# Varying an antibody Fv against ribosomal protein uL11

The target was large ribosomal subunit protein uL11 from Ruegeria sp.: MAKKLVGSMKLQVPAGQANPSPPVGPALGQRGINIMEFCKAFNAKTADMEPGAPCPTVITYYQDKSFTMDIKTPPASYYLKKAAKIKSGANNPSRETAGTVTAAQVKEIAEAKMKDLNANDIEAAMQIILGSARSMGIEVK

The starting binder was an antibody Fv: VH: QVQLVQSGAEVKKPGASVKVSCKAFGYISKPLPMHWVRQAPGQGLEWVGWINPLFGTTNYAQKFQGRVTMTRDTSISTAYMELSRLRSDDTAVYYCARRESIDGGFAIWGQGTMVTVSS VL: DIQMTQSPSSVSASVGDRVTIACRASESIYKFFNWYQQRPGKAPQLLIYAADTLESGVPSRFSGSGSGTDFTLTINSLQPEDFATYYCQQRLSPTVTFGGGTKLEIK

This is the structural model for those sequences.
Amino acid sequence: MAKKLVGSMKLQVPAGQANPSPPVGPALGQRGINIMEFCKAFNAKTADMEPGAPCPTVITYYQDKSFTMDIKTPPASYYLKKAAKIKSGANNPSRETAGTVTAAQVKEIAEAKMKDLNANDIEAAMQIILGSARSMGIEVK
Amino acid sequence: QVQLVQSGAEVKKPGASVKVSCKAFGYISKPLPMHWVRQAPGQGLEWVGWINPLFGTTNYAQKFQGRVTMTRDTSISTAYMELSRLRSDDTAVYYCARRESIDGGFAIWGQGTMVTVSS
Amino acid sequence: DIQMTQSPSSVSASVGDRVTIACRASESIYKFFNWYQQRPGKAPQLLIYAADTLESGVPSRFSGSGSGTDFTLTINSLQPEDFATYYCQQRLSPTVTFGGGTKLEIK
Repeated sequence: MAKKLVGSMKLQVPAGQANPSPPVGPALGQRGINIMEFCKAFNAKTADMEPGAPCPTVITYYQDKSFTMDIKTPPASYYLKKAAKIKSGANNPSRETAGTVTAAQVKEIAEAKMKDLNANDIEAAMQIILGSARSMGIEVK
Repeated sequence: QVQLVQSGAEVKKPGASVKVSCKAFGYISKPLPMHWVRQAPGQGLEWVGWINPLFGTTNYAQKFQGRVTMTRDTSISTAYMELSRLRSDDTAVYYCARRESIDGGFAIWGQGTMVTVSS
Repeated sequence: DIQMTQSPSSVSASVGDRVTIACRASESIYKFFNWYQQRPGKAPQLLIYAADTLESGVPSRFSGSGSGTDFTLTINSLQPEDFATYYCQQRLSPTVTFGGGTKLEIK
């Protein structure tokens, strides 16, 4: 049981779609992590999530080549783009609108992200999501 | 401490449709899908499908393709399962269920909705 | 779909007995495997996830083991509330499948 920690790394991995291709394979390979084992475990854990959703993942790895993973919820920007039905935010958010979302959608995103946000309550979480929407040029109606 | 509360029992004729609701109460810490599982009297558990509550994306068991429609109303935290062209062998208790973590199984279940299909 | 085969379909046992229930997957599912308990007239309850991890609040007399295709649920020192039906489940694929169930009855 005496596992010696070597380090940790962060990757953004698409839900249900982890595969050995760059950037996942080379990043894991550089650290001696079994690439296929990671991909199968990640895909099983995210099998019922929105396909392709970008999941920030913290991987802790040990001298015996074992690892653990902590799969985070997708970024607020992903949820906002999906809710607004756009592929990218505004190039100049202060001068143009890339899309719109509703206050109800903002609340839902805030609830989904609450655990990952540095916020004490739903109102604080909603303010963080609103700030993200504004920085992307997404108008809230 | 999430709770799932389902709509009441239904009695239907063959050929009709039924729509079961599942309302979530409490804090939901991750945007994981709502699953539907049914159980015919004296029988085992059978997975029907899932719906993503934020985006409405669905995945249905092949047996139910073309007869099941899952929807949601995010404003009232409610998921729906509608089964059409009912047959007597659709008589079952219908459960909604969800995971509480990415690593876990179905930790949260609704109380079940009995759907009886009889002529 | 990945098929899950439970055995036995039923078991009779007495309070205090040790009971073992088996489940076999049609292909390797590693440890993406769960056990559920269902008491008569109630919804199923998650008992064990990831093959061998007890869900919060589940008594320590329950244990799970296995990896790949062969999985076992063990109940040590059976209690009256343990008389129920037990279901296994795979969660490797996006499509979910359950075993046929094992009914544990009082002798």

Residues are numbered sequentially along each chain, not by an antibody scheme. All structures and binding effects here were computed, and none was measured in an experiment.

The site spanned several target helices and the loops beside them. Target Asp48, in a loop, met VH Pro33, His35, Trp50 and Arg99. The VH CDR2 loop also reached target Glu50 and Tyr79, while VL lay against the target helix bearing Lys40, Ala41 and Ala44. Each round began from the best design so far, called the template.

## Round 1: VH Trp30, Ala31, Lys33 and Tyr57

VH received tryptophan in place of Lys30, alanine in place of Pro31, lysine in place of Pro33 and tyrosine in place of Thr57. Lys30 had only grazed the target. Pro31 had rested on target Thr73, Tyr79 and Ala112, Pro33 had touched target Asp48, and Thr57 had hydrogen-bonded to target Glu50.

When these replacements were applied, binding was predicted to weaken sharply. No reliable complex emerged to show which was responsible.

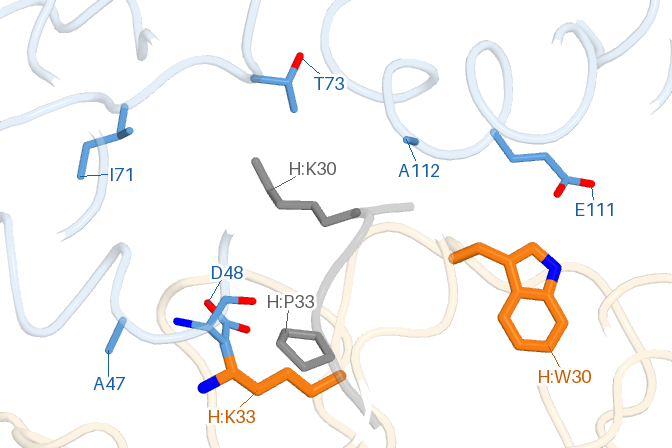
VH Pro33 to lysine and Lys30 to tryptophan near target Asp48 and Ala112, with old side chains gray, new ones orange and target residues blue. The close-ups each come from a single predicted structure, whose polar contacts are dashed; some don't hold up in repeat predictions, and the text doesn't count them.

## Round 2: VH Ser55 with VL Tyr32, Glu93 and Thr94

VH took serine in place of Phe55, which had lain against target Glu50, Tyr78, Tyr79 and Lys82. VL took tyrosine in place of Phe32, which had covered target Ala41 and Ala44, plus glutamate in place of Ser93 and threonine in place of Pro94, both near target Ala47.

Engineered into the template, the set greatly loosened predicted binding and left the binder's placement uncertain. Losing the VH Phe55 ring was one plausible cause.

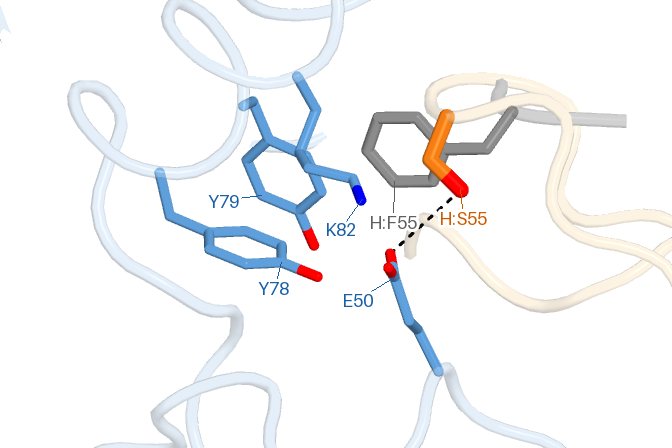
VH Phe55 to serine beside target Glu50, Tyr78, Tyr79 and Lys82.

## Round 3: VH Tyr35 and His50 with VL Gly32

Tyrosine in place of VH His35 and histidine in place of VH Trp50 altered a hydrogen-bond partner and a packing partner of target Asp48. Glycine went in place of VL Phe32, over target Ala41 and Ala44.

With these changes, the modelled binder appeared to bind far less tightly. Without a trustworthy structure, the effects at the two patches could not be separated.

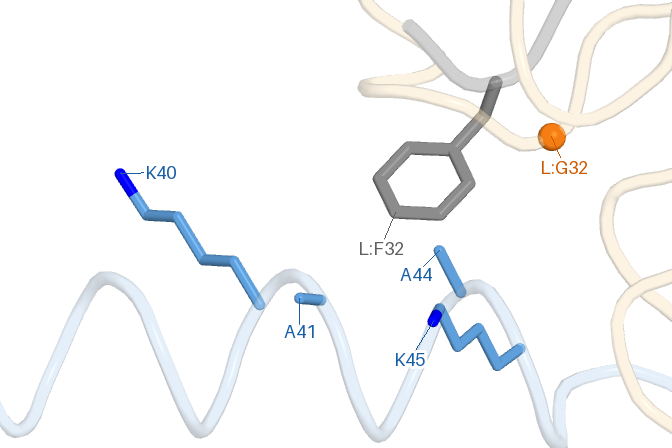
VL Phe32 to glycine beside target Ala41 and Ala44.

## Round 4: VH Thr27

Threonine went in place of VH Tyr27, a CDR1 residue that had touched target Met114 and hydrogen-bonded to the backbone of target Lys115.

Predicted affinity afterward was about unchanged, and the template stayed. The threonine made no lasting contact, suggesting that those interactions had contributed little.

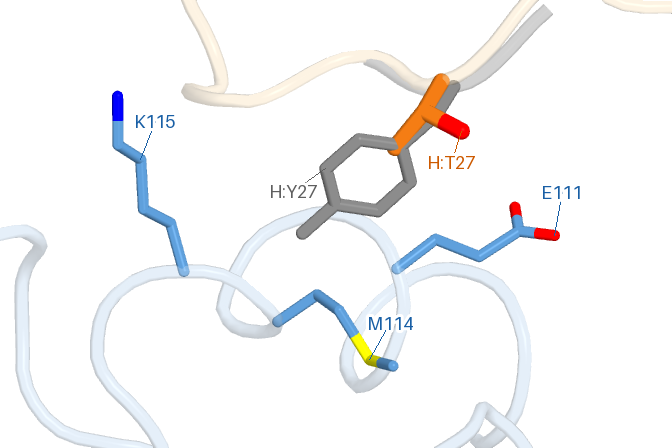
VH Tyr27 to threonine near target Met114 and Lys115.

## Round 5: VL Arg32

Arginine went in place of VL Phe32, the CDR1 ring lying on target Ala41 and Ala44.

When it was applied, the hold on the target was expected to weaken severely, and no dependable binding arrangement remained. Alanines offer a flat, nonpolar surface that probably suited a ring better than a flexible, charged side chain.

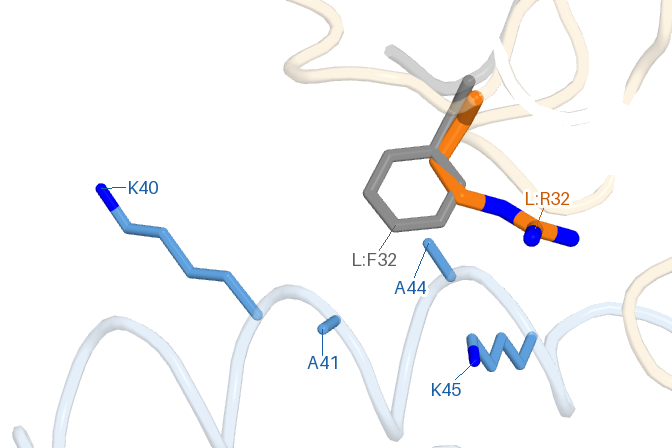
VL Phe32 to arginine near target Lys40, Ala41, Ala44 and Lys45.

## Round 6: VH Val31, Tyr52, Glu57 and Asp102

VH received valine in place of Pro31, tyrosine in place of Asn52, glutamate in place of Thr57 and aspartate in place of Ile102. Pro31 had touched target Thr73, Tyr79 and Ala112, Asn52 and Thr57 had bordered target Glu50, and Ile102 had leaned on target Lys45 and Ile71.

Built into the template, these replacements loosened computed binding. VH Tyr52 hydrogen-bonded to target Tyr79, which VH Val31 did not reach. VH Glu57 formed a salt bridge with target Lys82 but sat close to target Glu50, and VH Asp102 hardly engaged. Charge repulsion and lost packing may have outweighed the new bonds.

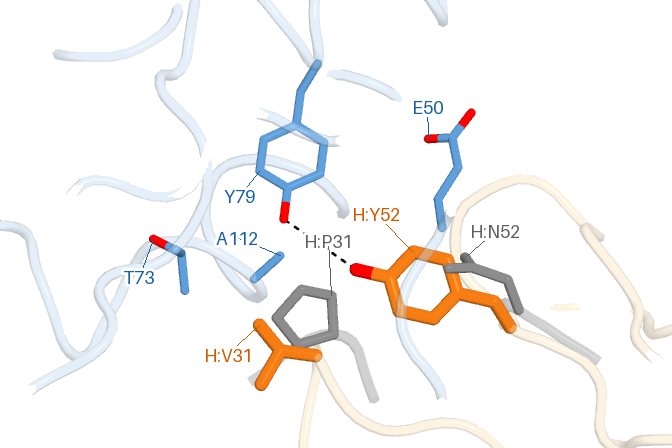
VH Pro31 to valine and Asn52 to tyrosine near target Glu50, Thr73 and Tyr79.

## Round 7: VH Asn50

Asparagine went in place of VH Trp50, which had pressed against target Asp48.

With asparagine, the binder appeared to bind less tightly in the prediction. The smaller side chain only brushed target Asp48, so the likely cost was packing lost with nothing gained elsewhere.

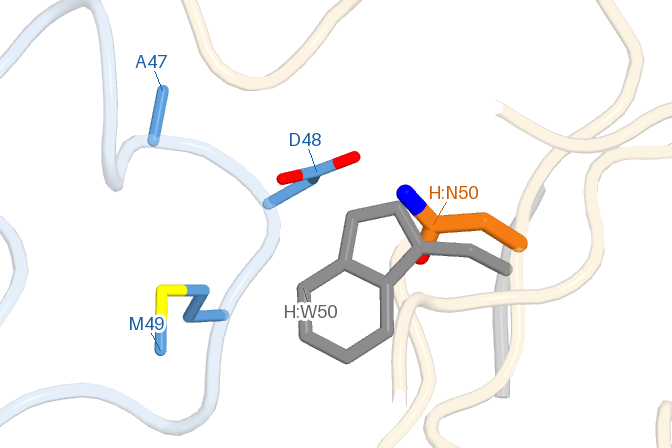
VH Trp50 to asparagine beside target Ala47, Asp48 and Met49.

## Round 8: VH Ile99, Leu102 and Trp106 with VL Arg94

VH CDR3 took isoleucine in place of Arg99, leucine in place of Ile102 and tryptophan in place of Phe106. Arg99 had formed a salt bridge with target Asp48, Ile102 had met target Lys45 and Ile71, and Phe106 had lacked stable contact. Arginine also went in place of VL Pro94, near target Ala47.

Predicted affinity was greatly reduced, with no credible complex to inspect. The missing salt bridge was a reasonable suspect, though it was not tested alone.

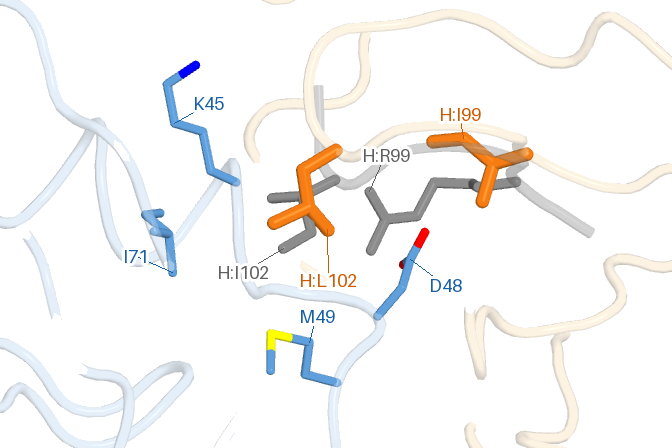
VH Ile102 to leucine and Arg99 to isoleucine near target Lys45, Asp48 and Ile71.

## Round 9: VH Tyr28, Tyr55 and Val57 with VL Lys91

VH received tyrosine in place of Ile28, which had skimmed target Glu111, tyrosine in place of Phe55 on the target Tyr79 patch, and valine in place of Thr57 at target Glu50. Lysine went in place of VL Arg91, which had hydrogen-bonded to the backbone of target Ala44.

When these were applied, binding was predicted to weaken. Both tyrosines kept their predecessors' contacts, but VH Val57 and VL Lys91 lost their hydrogen bonds. Those losses may explain the decline, despite a new bond from VH Arg99 to the backbone of target Lys45.

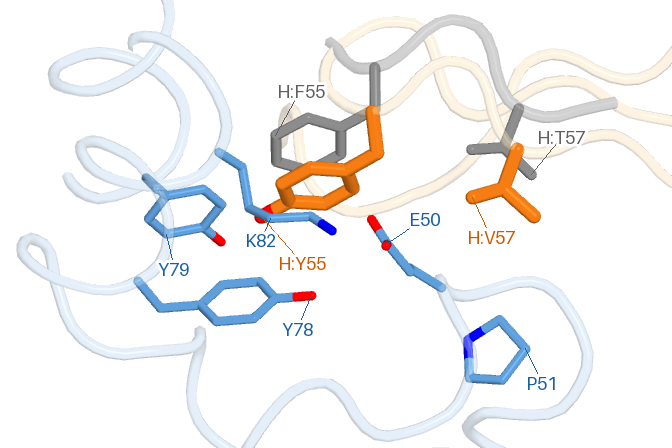
VH Phe55 to tyrosine and Thr57 to valine near target Glu50, Tyr79 and Lys82.

## Round 10: VH Val57, Val102 and Arg103

VH took valine in place of Thr57, valine in place of Ile102 and arginine in place of Asp103. Thr57 had bonded to target Glu50, Ile102 had touched target Lys45 and Ile71, and Asp103 had formed a salt bridge with that same lysine.

Engineered into the template, the trio drastically loosened predicted binding. The geometry was unresolved, but a positive charge facing target Lys45 could have turned attraction into repulsion.

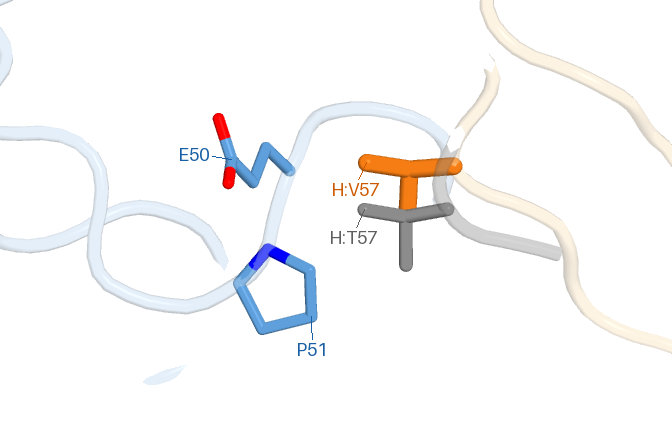
VH Thr57 to valine beside target Glu50 and Pro51.

## Round 11: VH Asp29 and Trp55 with VL Leu91

Aspartate went in place of VH Ser29, which had grazed target Glu111, Ala112 and Lys115. It came with tryptophan in place of VH Phe55, on the target Tyr79 patch, and leucine in place of VL Arg91, the partner of target Ala44.

With this set, the modelled binder appeared to bind much less tightly. It found no convincing position on the target, leaving the cause open.

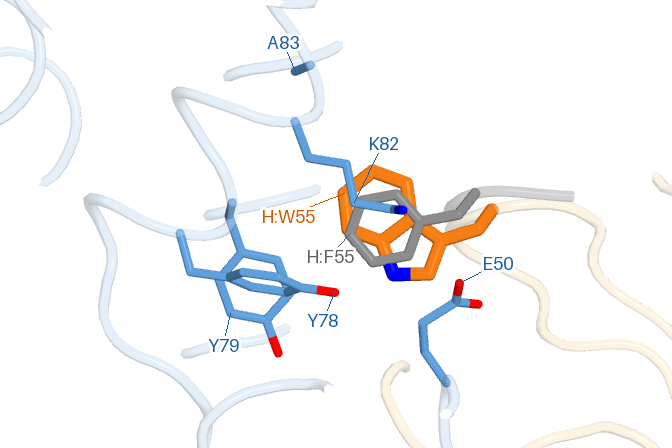
VH Phe55 to tryptophan near target Tyr78, Tyr79 and Lys82.

## Round 12: VH Leu31, His52, Lys54 and Lys99

VH received leucine in place of Pro31, histidine in place of Asn52, lysine in place of Leu54 and lysine in place of Arg99. Leu54 had nestled against target Tyr79 and Glu108, while the others had sat by target Thr73, Glu50 and Asp48, respectively.

Computed affinity fell steeply. The complex was too uncertain for its contacts to explain why.

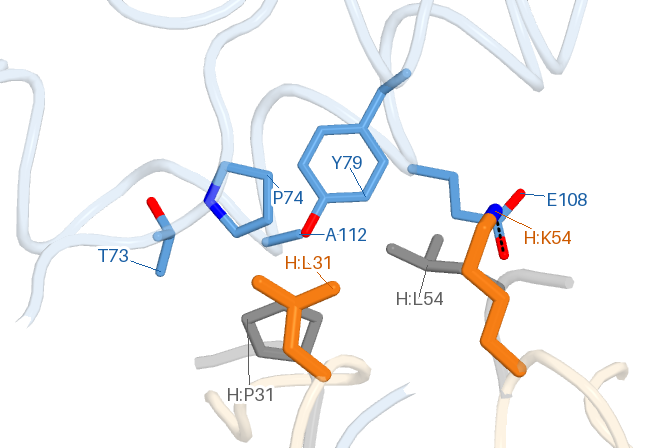
VH Pro31 to leucine and Leu54 to lysine near target Thr73, Tyr79 and Glu108.

## Round 13: VH Val102

Valine went in place of VH Ile102, which had rested on target Lys45 and Ile71.

When it was applied, binding was expected to persist roughly unchanged, and the starting design remained the template. Valine kept only the contact with target Ile71, while VH Arg99 gained a hydrogen bond to the backbone of target Lys45. A smaller nonpolar side chain apparently sufficed.

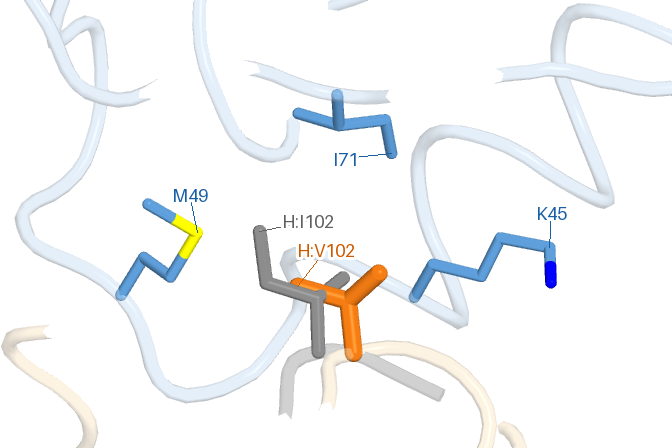
VH Ile102 to valine near target Lys45, Met49 and Ile71.

## Round 14: VH Phe27, Pro50 and Tyr102

VH took phenylalanine in place of Tyr27, proline in place of Trp50 and tyrosine in place of Ile102. Tyr27 had met target Met114 and Lys115, Trp50 target Asp48, and Ile102 target Lys45 and Ile71.

Built into the template, the combination tightened predicted binding and was carried forward. VH Tyr102 lay against target Met49 and Ile71, VH Phe27 touched target Glu111 and Met114, and VH Arg99 bonded to the backbone of target Lys45. VH Pro50 made no stable contact. The gains, perhaps including the larger ring's reach to target Met49, seemed to outweigh that loss, though no replacement could be credited alone.

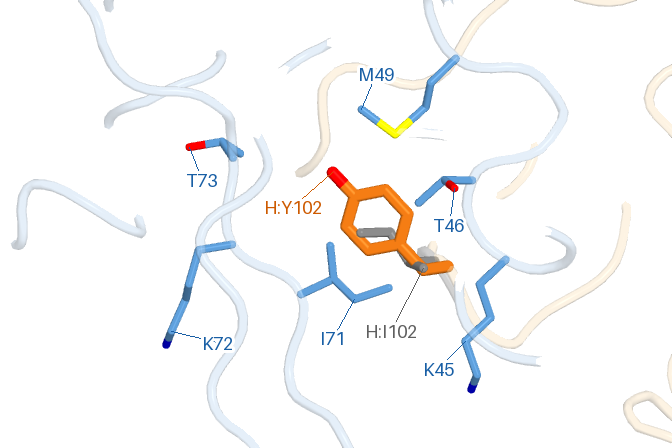
VH Ile102 to tyrosine among target Lys45, Met49 and Ile71.

## Round 15: VH Ala33

Alanine went in place of VH Pro33, the CDR1 residue against target Asp48.

With alanine, the modelled binder appeared to bind more tightly and became the template. VH Ala33 kept the packing and added a backbone-to-backbone hydrogen bond with target Asp48. Proline lacks an amide hydrogen, so supplying that donor was a likely reason.

The surroundings shifted too. VH Leu32 reached target Asp48, VH Pro31 traded target Tyr79 for Met49, and VH framework Thr74 met target Ala104, while VH Thr57 lost its packing against target Glu50.

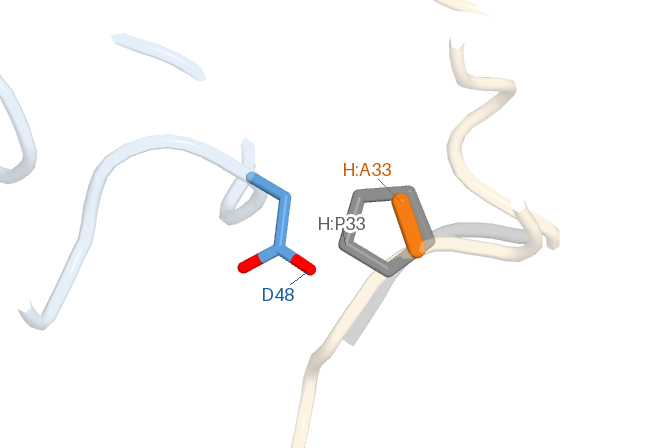
VH Pro33 to alanine beside target Asp48.

## Round 16: VH Tyr27, Arg30, Trp50 and Leu100

VH received tyrosine in place of Phe27, arginine in place of Lys30, tryptophan in place of Pro50 and leucine in place of Glu100. Phe27 had touched target Glu111 and Met114, Lys30 had sat near the like-charged target Lys115, and the others had lacked lasting contacts.

Predicted affinity improved, and all four were kept. VH Trp50 again pressed on target Asp48, and VH Arg30 leaned on target Lys115 despite their shared charge. VH Tyr27 kept the same partners, and VH Leu100 stayed out of steady contact. New hydrogen bonds joined the VH Ala33 backbone to target Asp48 and VH Asn52 to target Glu50. A benefit from restoring tryptophan would fit round 7, but it was not isolated here.

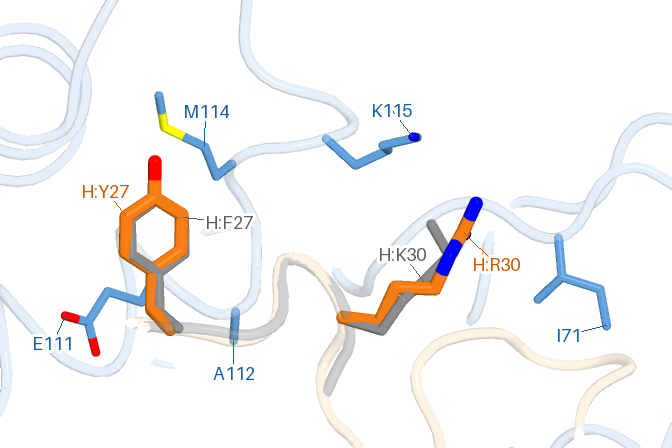
VH Phe27 to tyrosine and Lys30 to arginine near target Glu111, Met114 and Lys115.

## The design with VH Arg30, Ala33, Leu100 and Tyr102

Round 16 gave the best design overall: VH: QVQLVQSGAEVKKPGASVKVSCKAFGYISRPLAMHWVRQAPGQGLEWVGWINPLFGTTNYAQKFQGRVTMTRDTSISTAYMELSRLRSDDTAVYYCARRLSYDGGFAIWGQGTMVTVSS VL: DIQMTQSPSSVSASVGDRVTIACRASESIYKFFNWYQQRPGKAPQLLIYAADTLESGVPSRFSGSGSGTDFTLTINSLQPEDFATYYCQQRLSPTVTFGGGTKLEIK

It was predicted to bind far better than the start, with a confidently modelled interface. Its net replacements, all in VH, were arginine in place of Lys30, alanine in place of Pro33, leucine in place of Glu100 and tyrosine in place of Ile102.

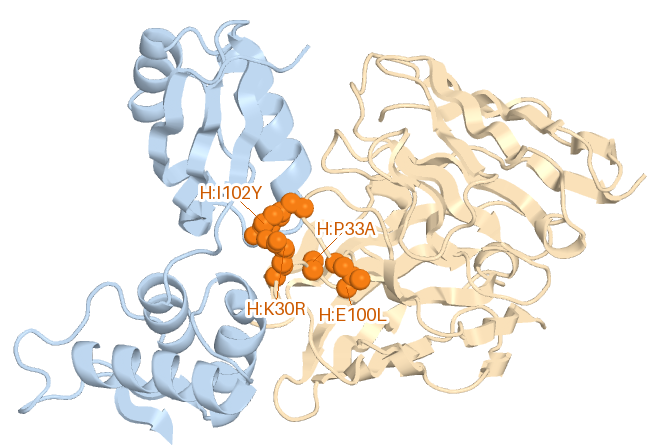
The final complex, with the target pale blue, the binder pale orange and side chains that differ from the start as orange spheres.

## What uL11 wants from a binder

The predictions favored surrounding target Asp48 with a free backbone amide at VH 33, a hydrogen-bonding histidine at VH 35, a large ring at VH 50 and a salt-bridging arginine at VH 99. At target Glu50, they favored neutral hydrogen-bond partners such as VH Asn52 and Thr57.

Nonpolar packing carried much of the rest: VL Phe32 on target Ala41 and Ala44, VH Leu54 and Phe55 around target Tyr79, and a hydrophobic or aromatic side chain at VH 102 against target Ile71. The best design also kept VH Asp103 opposite target Lys45 and VL Arg91 at the backbone of target Ala44, whereas VH 27 tolerated change.

The clearest things to avoid were arginine at VL 32 and asparagine at VH 50, each predicted to weaken binding alone. Combined replacements argued more tentatively against shrinking VH Phe55, removing VH Arg99, or facing target Glu50 and Lys45 with like charges.